# A helical minibinder against the regulator of nucleoside diphosphate kinase

The starting design is a 76-residue helical binder that lays its fourth helix across the regulator of nucleoside diphosphate kinase from Phreatobacter oligotrophus, with its first and third helices on the flanks.

Target: MTTTLSTAPRRARGRPAIIVSDVDHRIVTGLATGALDRLPAVAEALLDEMDRARIVPAAKRPADVAGLGSRITYRDHEGRERTVDLVLPAQADIHDGRISILTPVGAALIGLSPGQSFTWQGPAGHDRSLTVTAVSPVS

Starting binder: QKELVKEFQKLYENPENYDKLEELLDKYYKEFKYADPKLGRIMKDLMEALREKDEEEIEFYFWHFIVQLIAFLKYQ

Here is the predicted structure of the unmutated complex.
Amino acid sequence: MTTTLSTAPRRARGRPAIIVSDVDHRIVTGLATGALDRLPAVAEALLDEMDRARIVPAAKRPADVAGLGSRITYRDHEGRERTVDLVLPAQADIHDGRISILTPVGAALIGLSPGQSFTWQGPAGHDRSLTVTAVSPVS
Amino acid sequence: QKELVKEFQKLYENPENYDKLEELLDKYYKEFKYADPKLGRIMKDLMEALREKDEEEIEFYFWHFIVQLIAFLKYQ
């Protein structure tokens, strides 16, 4: 079943290839490759997304498409909002709002823009979801 | 090293084991917070989410905990 790779998607809308900068593509591919042993599900999801991504020069990534260094506001399925900065694992500090790309939420956010949603399976097959409401560069 | 990370992940995968997950976190809390205060803060927040049975918070803090734990154990 093709829908079980990295998510348990509902067929509410199709998922086009994400836009990723050439710099982010190289960095995320390297991180995910190194994480295959310890974090296989997140790593495989990221590698799949990087394989299908449309790669652009960093200056051409739209500002409202989430990437490394983006500040992202999203809402979970319970309506709870969070604002986070999407960063590398070494830069993560959850109490300063910086979340690692090597987490399910981080992997779900890359490439999304306002109005877009992502669904994945959590423990015991329970669905998790988020909807992005804002994306901006961290300044 | 890898065994501890795998043990935490195994307990996380089944919500019926969340009492055991909290117990394992508590077992290592004092040692880890002394060595890495950021790891200690994440562990405290994760234990609170487990006590509250807040599944979204549990998932959010668990994966940040695992990423930080992997980094911490690499530099032992």
């Amino acid at each position: 079943m093709t829908t079980t790779l990295s998510t348990a998607p509902r067929r509410a809308r199709g998922r086009p290839a994400i836009i990723v900068s050439d710099v982010d593509h190289r960095i995320v591919t390297g991180l995910a490759t190194g994480a295959l042993d310890r974090l296989p599900a997140v790593a495989e999801a990221l590698l799949d997304e990087m394989d299908r991504a449309r790669i652009v020069p960093a200056a051409k990534r739209p500002a409202d498409v989430a990437g490394l260094g983006s500040r992202i506001t999203y809402r979970d399925h319970e309506g709870r909002e969070r604002t986070v900065d999407l960063v590398l694992p070494a830069q993560a500090d959850i109490h300063d709002g910086r979340i690692s790309i090597l987490t399910p939420v981080g992997a779900a956010l890359i490439g999304l823009s306002p109005g877009q949603s992502f669904t994945w399976q959590g423990p015991a097959g329970h669905d998790r979801s988020l909807t992005v409401t804002a994306v901006s560069p961290v300044s | 090293q890898k065994e501890l990370v795998k043990e935490f992940q195994k307990l996380y995968e089944n919500p019926e084991n969340y009492d055991k997950l909290e117990e394992l976190l508590d077992k290592y809390y004092k040692e880890f917070k002394y060595a890495d205060p950021k790891l200690g803060r994440i562990m405290k927040d994760l234990m609170e989410a487990l006590r509250e049975k807040d599944e979204e918070e549990i998932e959010f803090y668990f994966w940040h905990f695992i990423v930080q734990l992997i980094a911490f154990l690499k530099y032992q």

The binder's Phe60, Tyr61, Trp63 and His64 cover a largely nonpolar target surface running from Ile94 to Pro104, while its acidic residues between positions 54 and 59 face target Arg80, Arg82 and Arg128. All structures and binding outcomes here are computed, with nothing measured at the bench. Each variant mutates the current lead, initially this design, and is compared with it.

## The central helix and its acidic end

The first variant changes Gln9 to Lys and Trp63 to Asn. Gln9 hydrogen-bonds to the backbone of target Arg38, and Trp63 lies against target Leu39, Thr103 and Pro104. Computed binding goes down. The model cannot place this binder reliably, so losing the indole or adding a positive charge near Arg38 are only possible explanations.

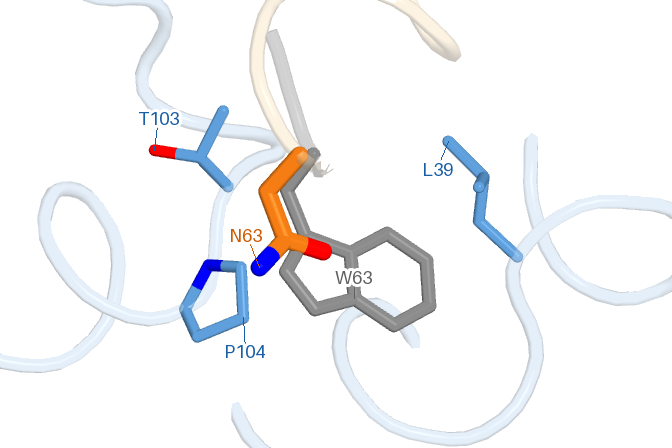
Trp63 to Asn near target Leu39, Thr103 and Pro104, with the old side chain gray, the new one orange and target residues blue. Here and below, any dashes link polar atoms that lie close in one sampled model; the text follows the consensus of the predictions, so the two can differ.

Next, Glu56 goes to His and Glu59 to Asp. Glu56 sits against target Asp76, His77 and Glu78, while Glu59 hydrogen-bonds to target Trp120 and pairs with Arg128. The ranking is essentially unchanged, and the lead stays. His56 hydrogen-bonds to Asp76 and Arg80. Asp59 gives up Trp120 but keeps the salt bridge, which may be what counts.

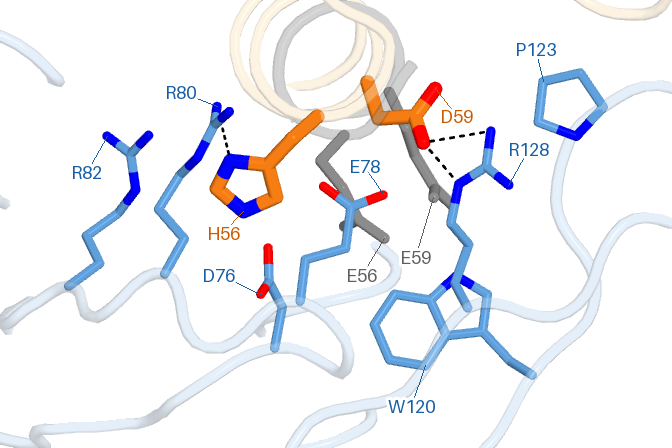
Glu56 to His and Glu59 to Asp, with target Asp76, Arg80, Trp120 and Arg128.

## The first helix and the flanks

Lys2, salt-bridged to target Asp37, becomes Asp, and Val5, which has no lasting contact, becomes Leu. This variant ranks higher and becomes the current lead. Leu5 reaches target Arg38, which Asp2 only grazes. Covering the arginine's aliphatic stem and removing a nearby positive charge could both help.

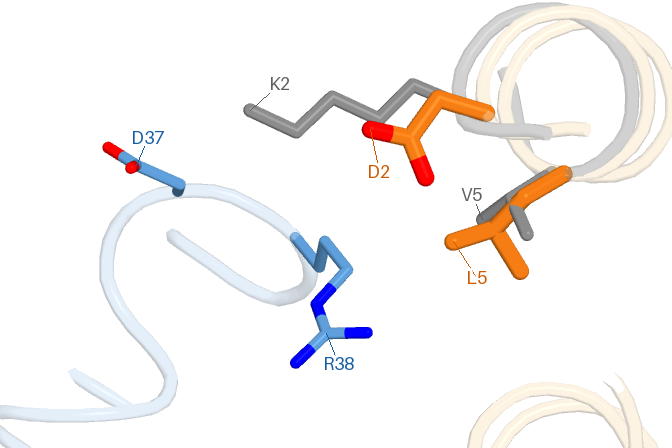
Lys2 to Asp and Val5 to Leu beside target Asp37 and Arg38.

Tyr12 to Glu comes with Glu13 to Asp. The tyrosine rests on target Pro123, and Glu13 skims Pro123 and Ala124. Predicted binding drops sharply. Glu12 hardly reaches the proline, and several contacts elsewhere loosen. A carboxylate is probably a poor partner for that nonpolar ring, though Asp13 may contribute.

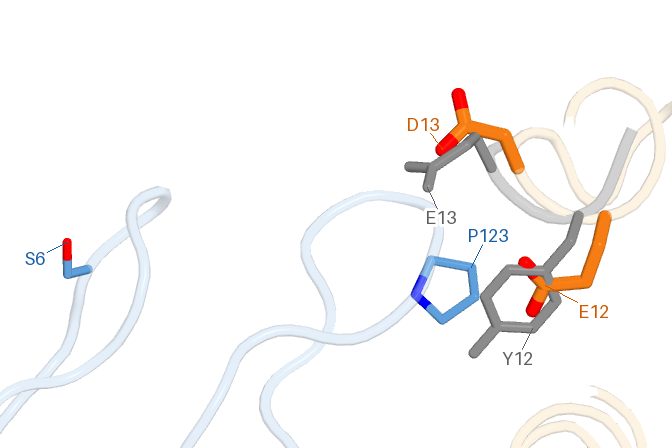
Tyr12 to Glu and Glu13 to Asp, with target Ser6 and Pro123.

Another variant takes Tyr12 off Pro123 by changing it to Val, and changes Glu56 to Tyr. In this lead, Glu56 pairs with target Arg128 but crowds the acidic Asp76 and Glu78. The variant ranks about level and is not kept. Val12 also makes little contact, while Tyr56 leans on Asp76 and His77. Either a nonpolar residue suffices at position 12, or Tyr56 offsets a loss.

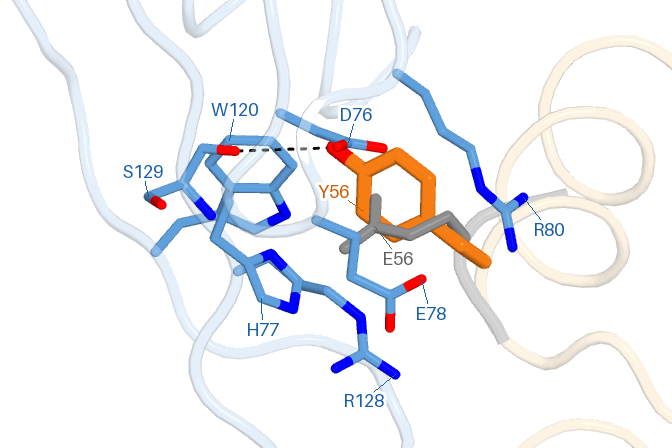
Glu56 to Tyr among target Asp76, His77, Glu78 and Arg128.

## Along the fourth helix and its neighbors

Trp63 to Leu and His64 to Tyr alter the middle of the interface, where the tryptophan meets target Leu39, Thr103 and Pro104 and the histidine meets Ile94, Ile99 and Thr103. By the model, this variant is much less likely to bind. No dependable binding mode emerges. Leucine may cover too little surface, or tyrosine may be too bulky.

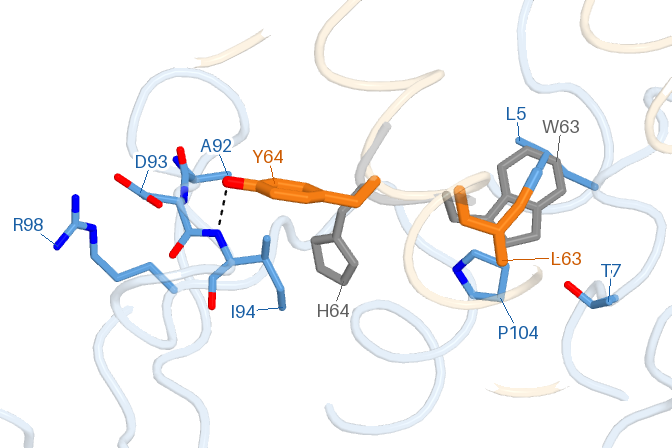
Trp63 to Leu and His64 to Tyr, with target Ala92, Asp93, Ile94 and Pro104 among the residues drawn.

Glu56 to Tyr returns alongside Glu59 to Thr, replacing two partners of target Arg128, one of which, Glu59, also holds Trp120. The variant ranks lower. Tyr56 hydrogen-bonds to target His77 and the Ser129 backbone, but Thr59 scarcely reaches Arg128. Since Tyr56 was tolerated earlier, losing the acid at 59 is the likelier cause.

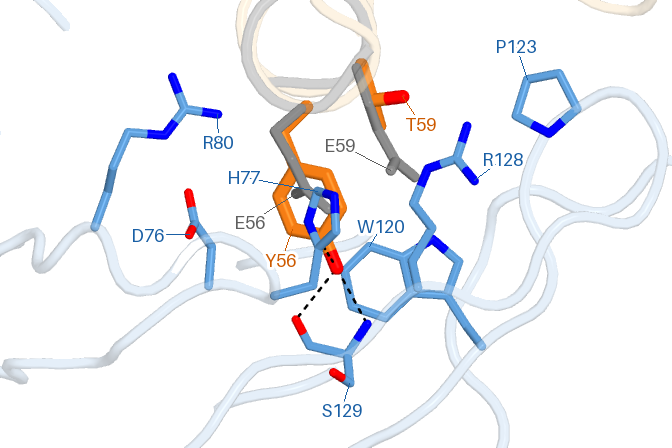
Glu56 to Tyr and Glu59 to Thr near target His77, Trp120, Arg128 and Ser129.

Tyr12 to Asn and Glu59 to Val replace the ring on target Pro123 and the acid between Trp120 and Arg128. Computed binding falls steeply. Asn12 only brushes the proline, and Val59 touches Pro123 and Arg128 without a salt bridge. This fits a preference for a nonpolar residue at 12 and an acid at 59, without separating the two.

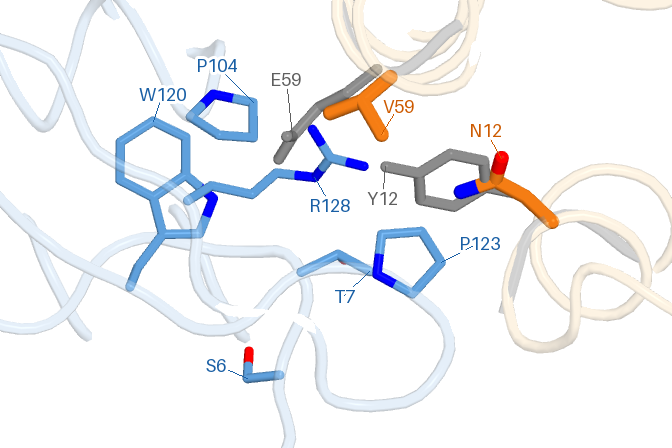
Tyr12 to Asn and Glu59 to Val, with target Trp120, Pro123 and Arg128.

Phe32, which makes no persistent target contact, changes to Tyr, and Glu57, paired with target Arg80 and Arg82, changes to Asp. The ranking holds steady, as does the lead. Tyr32 stays out of the interface and Asp57 keeps both salt bridges, so the shorter acid seems adequate.

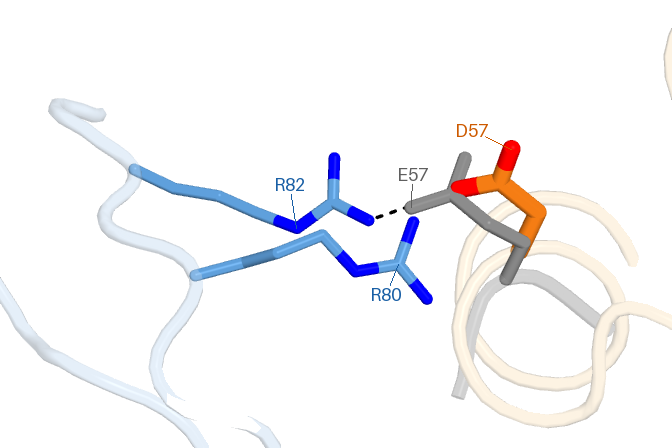
Glu57 to Asp facing target Arg80 and Arg82.

Glu56 to Lys reverses the charge beside target Asp76, Glu78 and Arg128, while Phe60 to Glu replaces a ring lying on Arg82, Ile94 and Ile99. The variant ranks worse. Lys56 pairs with Asp76 but approaches the positive Arg80 and Arg82. Glu60 pairs with Arg82 and leaves the isoleucines. The new salt bridges apparently cannot make up for that repulsion and lost packing.

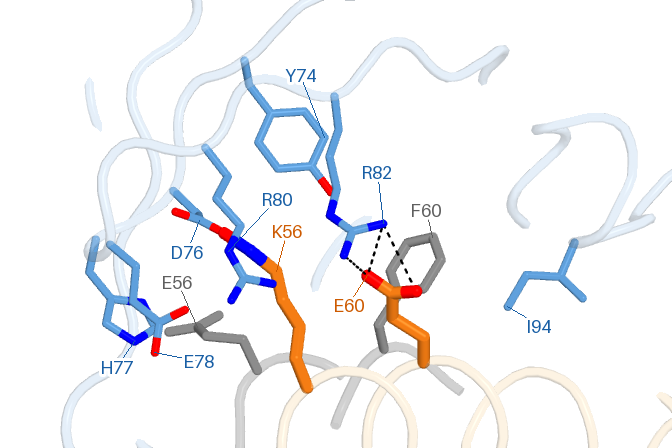
Glu56 to Lys and Phe60 to Glu, with target Asp76, Arg80, Arg82 and Ile94.

## Around the target's arginines

Leu5, against target Arg38, becomes Arg, and Asp54, salt-bridged to target Arg80, becomes Pro. Predicted binding goes down. Arg5 hydrogen-bonds to the Arg38 backbone, but brings like charges together, and the binder's Gln9 loses its own bond there. Pro54 cannot pair with Arg80. Either mutation could account for the decline.

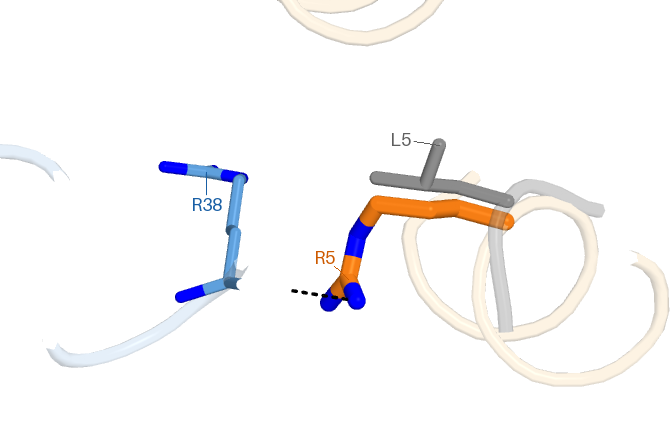
Leu5 to Arg next to target Arg38.

Glu56 to Asp shortens the acid near target Asp76, Glu78 and Arg128, and His64 to Asn trims the side chain touching Ile94, Ile99 and Thr103. Computed binding hardly moves, and neither mutation is retained. Asp56 still pairs with Arg128, while Asn64 touches only Ile94. The histidine's wider contacts look dispensable.

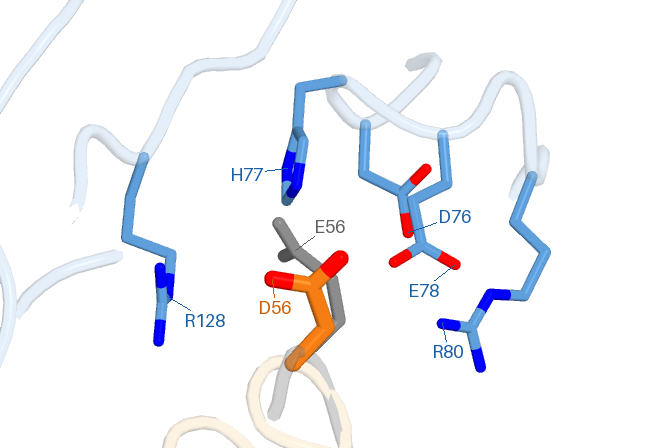
Glu56 to Asp with target Asp76, His77, Glu78 and Arg128.

Asp54 to Asn and Glu55 to Lys replace acids paired with target Arg80 and Arg128, respectively. The model finds this variant less likely to bind. Both salt bridges disappear and the new side chains make only glancing contact, suggesting that this edge favors negative charge on the binder.

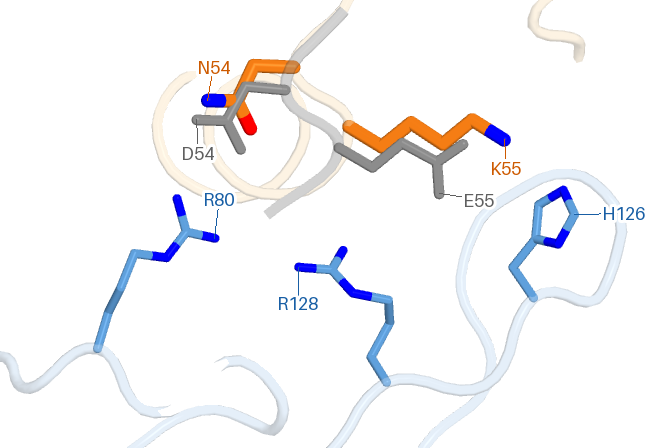
Asp54 to Asn and Glu55 to Lys near target Arg80, His126 and Arg128.

## The nonpolar patch and its rim

His64, against target Ile94, Ile99 and Thr103, changes to Ala, and Ala71, with no regular contact, changes to Arg. Computed binding rises substantially, making this the current lead. Ala64 keeps only Ile94. Arg71 lies against target Ala90 and hydrogen-bonds to the backbone of Pro89, Ala90 and Ala92. A guanidinium group suits such a cluster of carbonyls and plausibly supplies the gain, though the smaller residue at 64 may also help the helix settle.

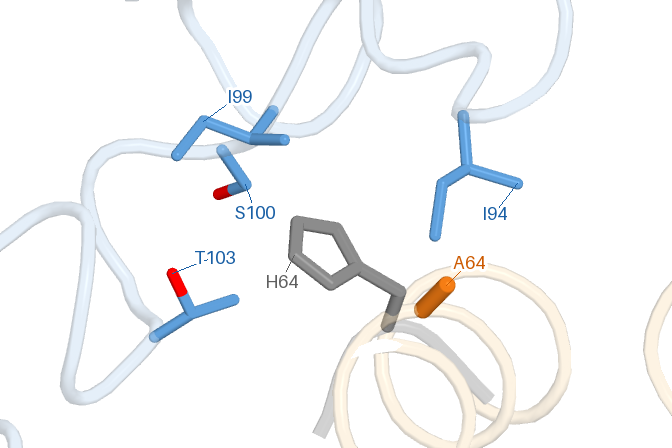
His64 to Ala with target Ile94, Ile99, Ser100 and Thr103.

On this lead, Trp63 goes to Asn and Ile66 to Leu. The tryptophan now contacts target Thr103 and Pro104, and Ile66 just grazes Leu39. The variant ranks lower. Leu66 makes fuller contact with Leu39, and Asn63 still touches both of the tryptophan's partners, but a small amide probably buries much less surface than an indole.

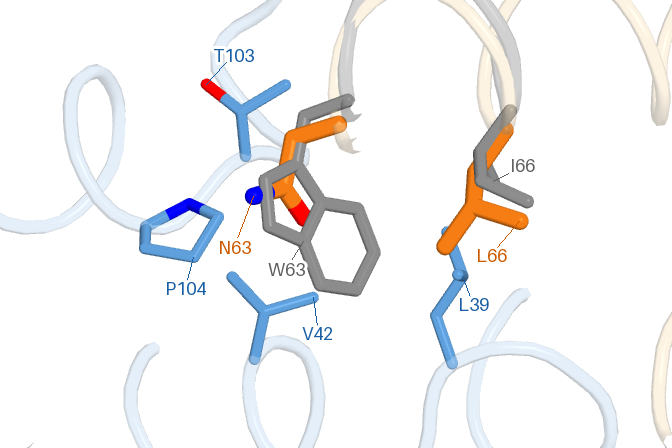
Trp63 to Asn and Ile66 to Leu near target Leu39, Val42, Thr103 and Pro104.

Trp63 to Asn, again at target Thr103 and Pro104, is also paired with Glu13 to Asp, at the fringe of Pro123 and Ala124. This variant ranks far worse. Both positions keep their neighbors, although the binder's Gln9 loses its bond to target Arg38. The contacts do not explain so large a drop. Besides the missing indole, aspartate's poor helix propensity may matter.

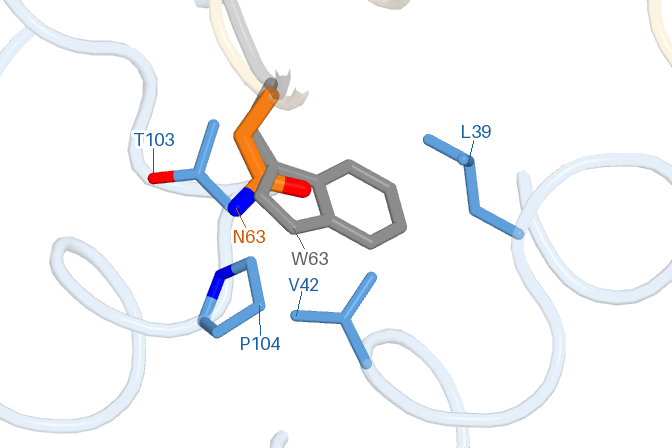
Trp63 to Asn with target Leu39, Val42, Thr103 and Pro104.

## What the target favors

The best design carries Lys2 to Asp, Val5 to Leu, His64 to Ala and Ala71 to Arg. It ranks far above the start, with a confidently predicted interface in which Asp2 now forms a salt bridge to target Arg38.

Final binder: QDELLKEFQKLYENPENYDKLEELLDKYYKEFKYADPKLGRIMKDLMEALREKDEEEIEFYFWAFIVQLIRFLKYQ

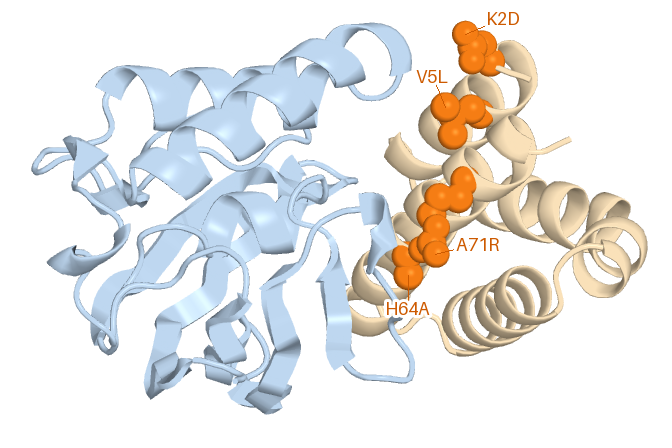
The final complex, with the target pale blue, the binder pale orange and side chains that differ from the start as orange spheres.

Mutations always came in pairs, so individual assignments remain inferences. The predictions favor an aromatic center, with binder Phe60 over target Ile94 and Ile99 and Trp63 over Thr103 and Pro104. They favor a small residue at 64 together with an arginine at 71 that reaches the target backbone from Pro89 to Ala92. On the first helix, they favor Asp2 and Leu5 beside target Arg38 and a nonpolar side chain at 12 facing Pro123.

Acids at binder positions 54, 55, 57 and 59 complement target Arg80, Arg82 and Arg128. Aspartate seems sufficient at 57 and 59, and position 56 accepts His, Tyr or Asp. The predictions argue against replacing the central aromatics, stripping away those acids, putting a polar residue at 12 or Asp at 13, and bringing positive charge up to the target's arginines.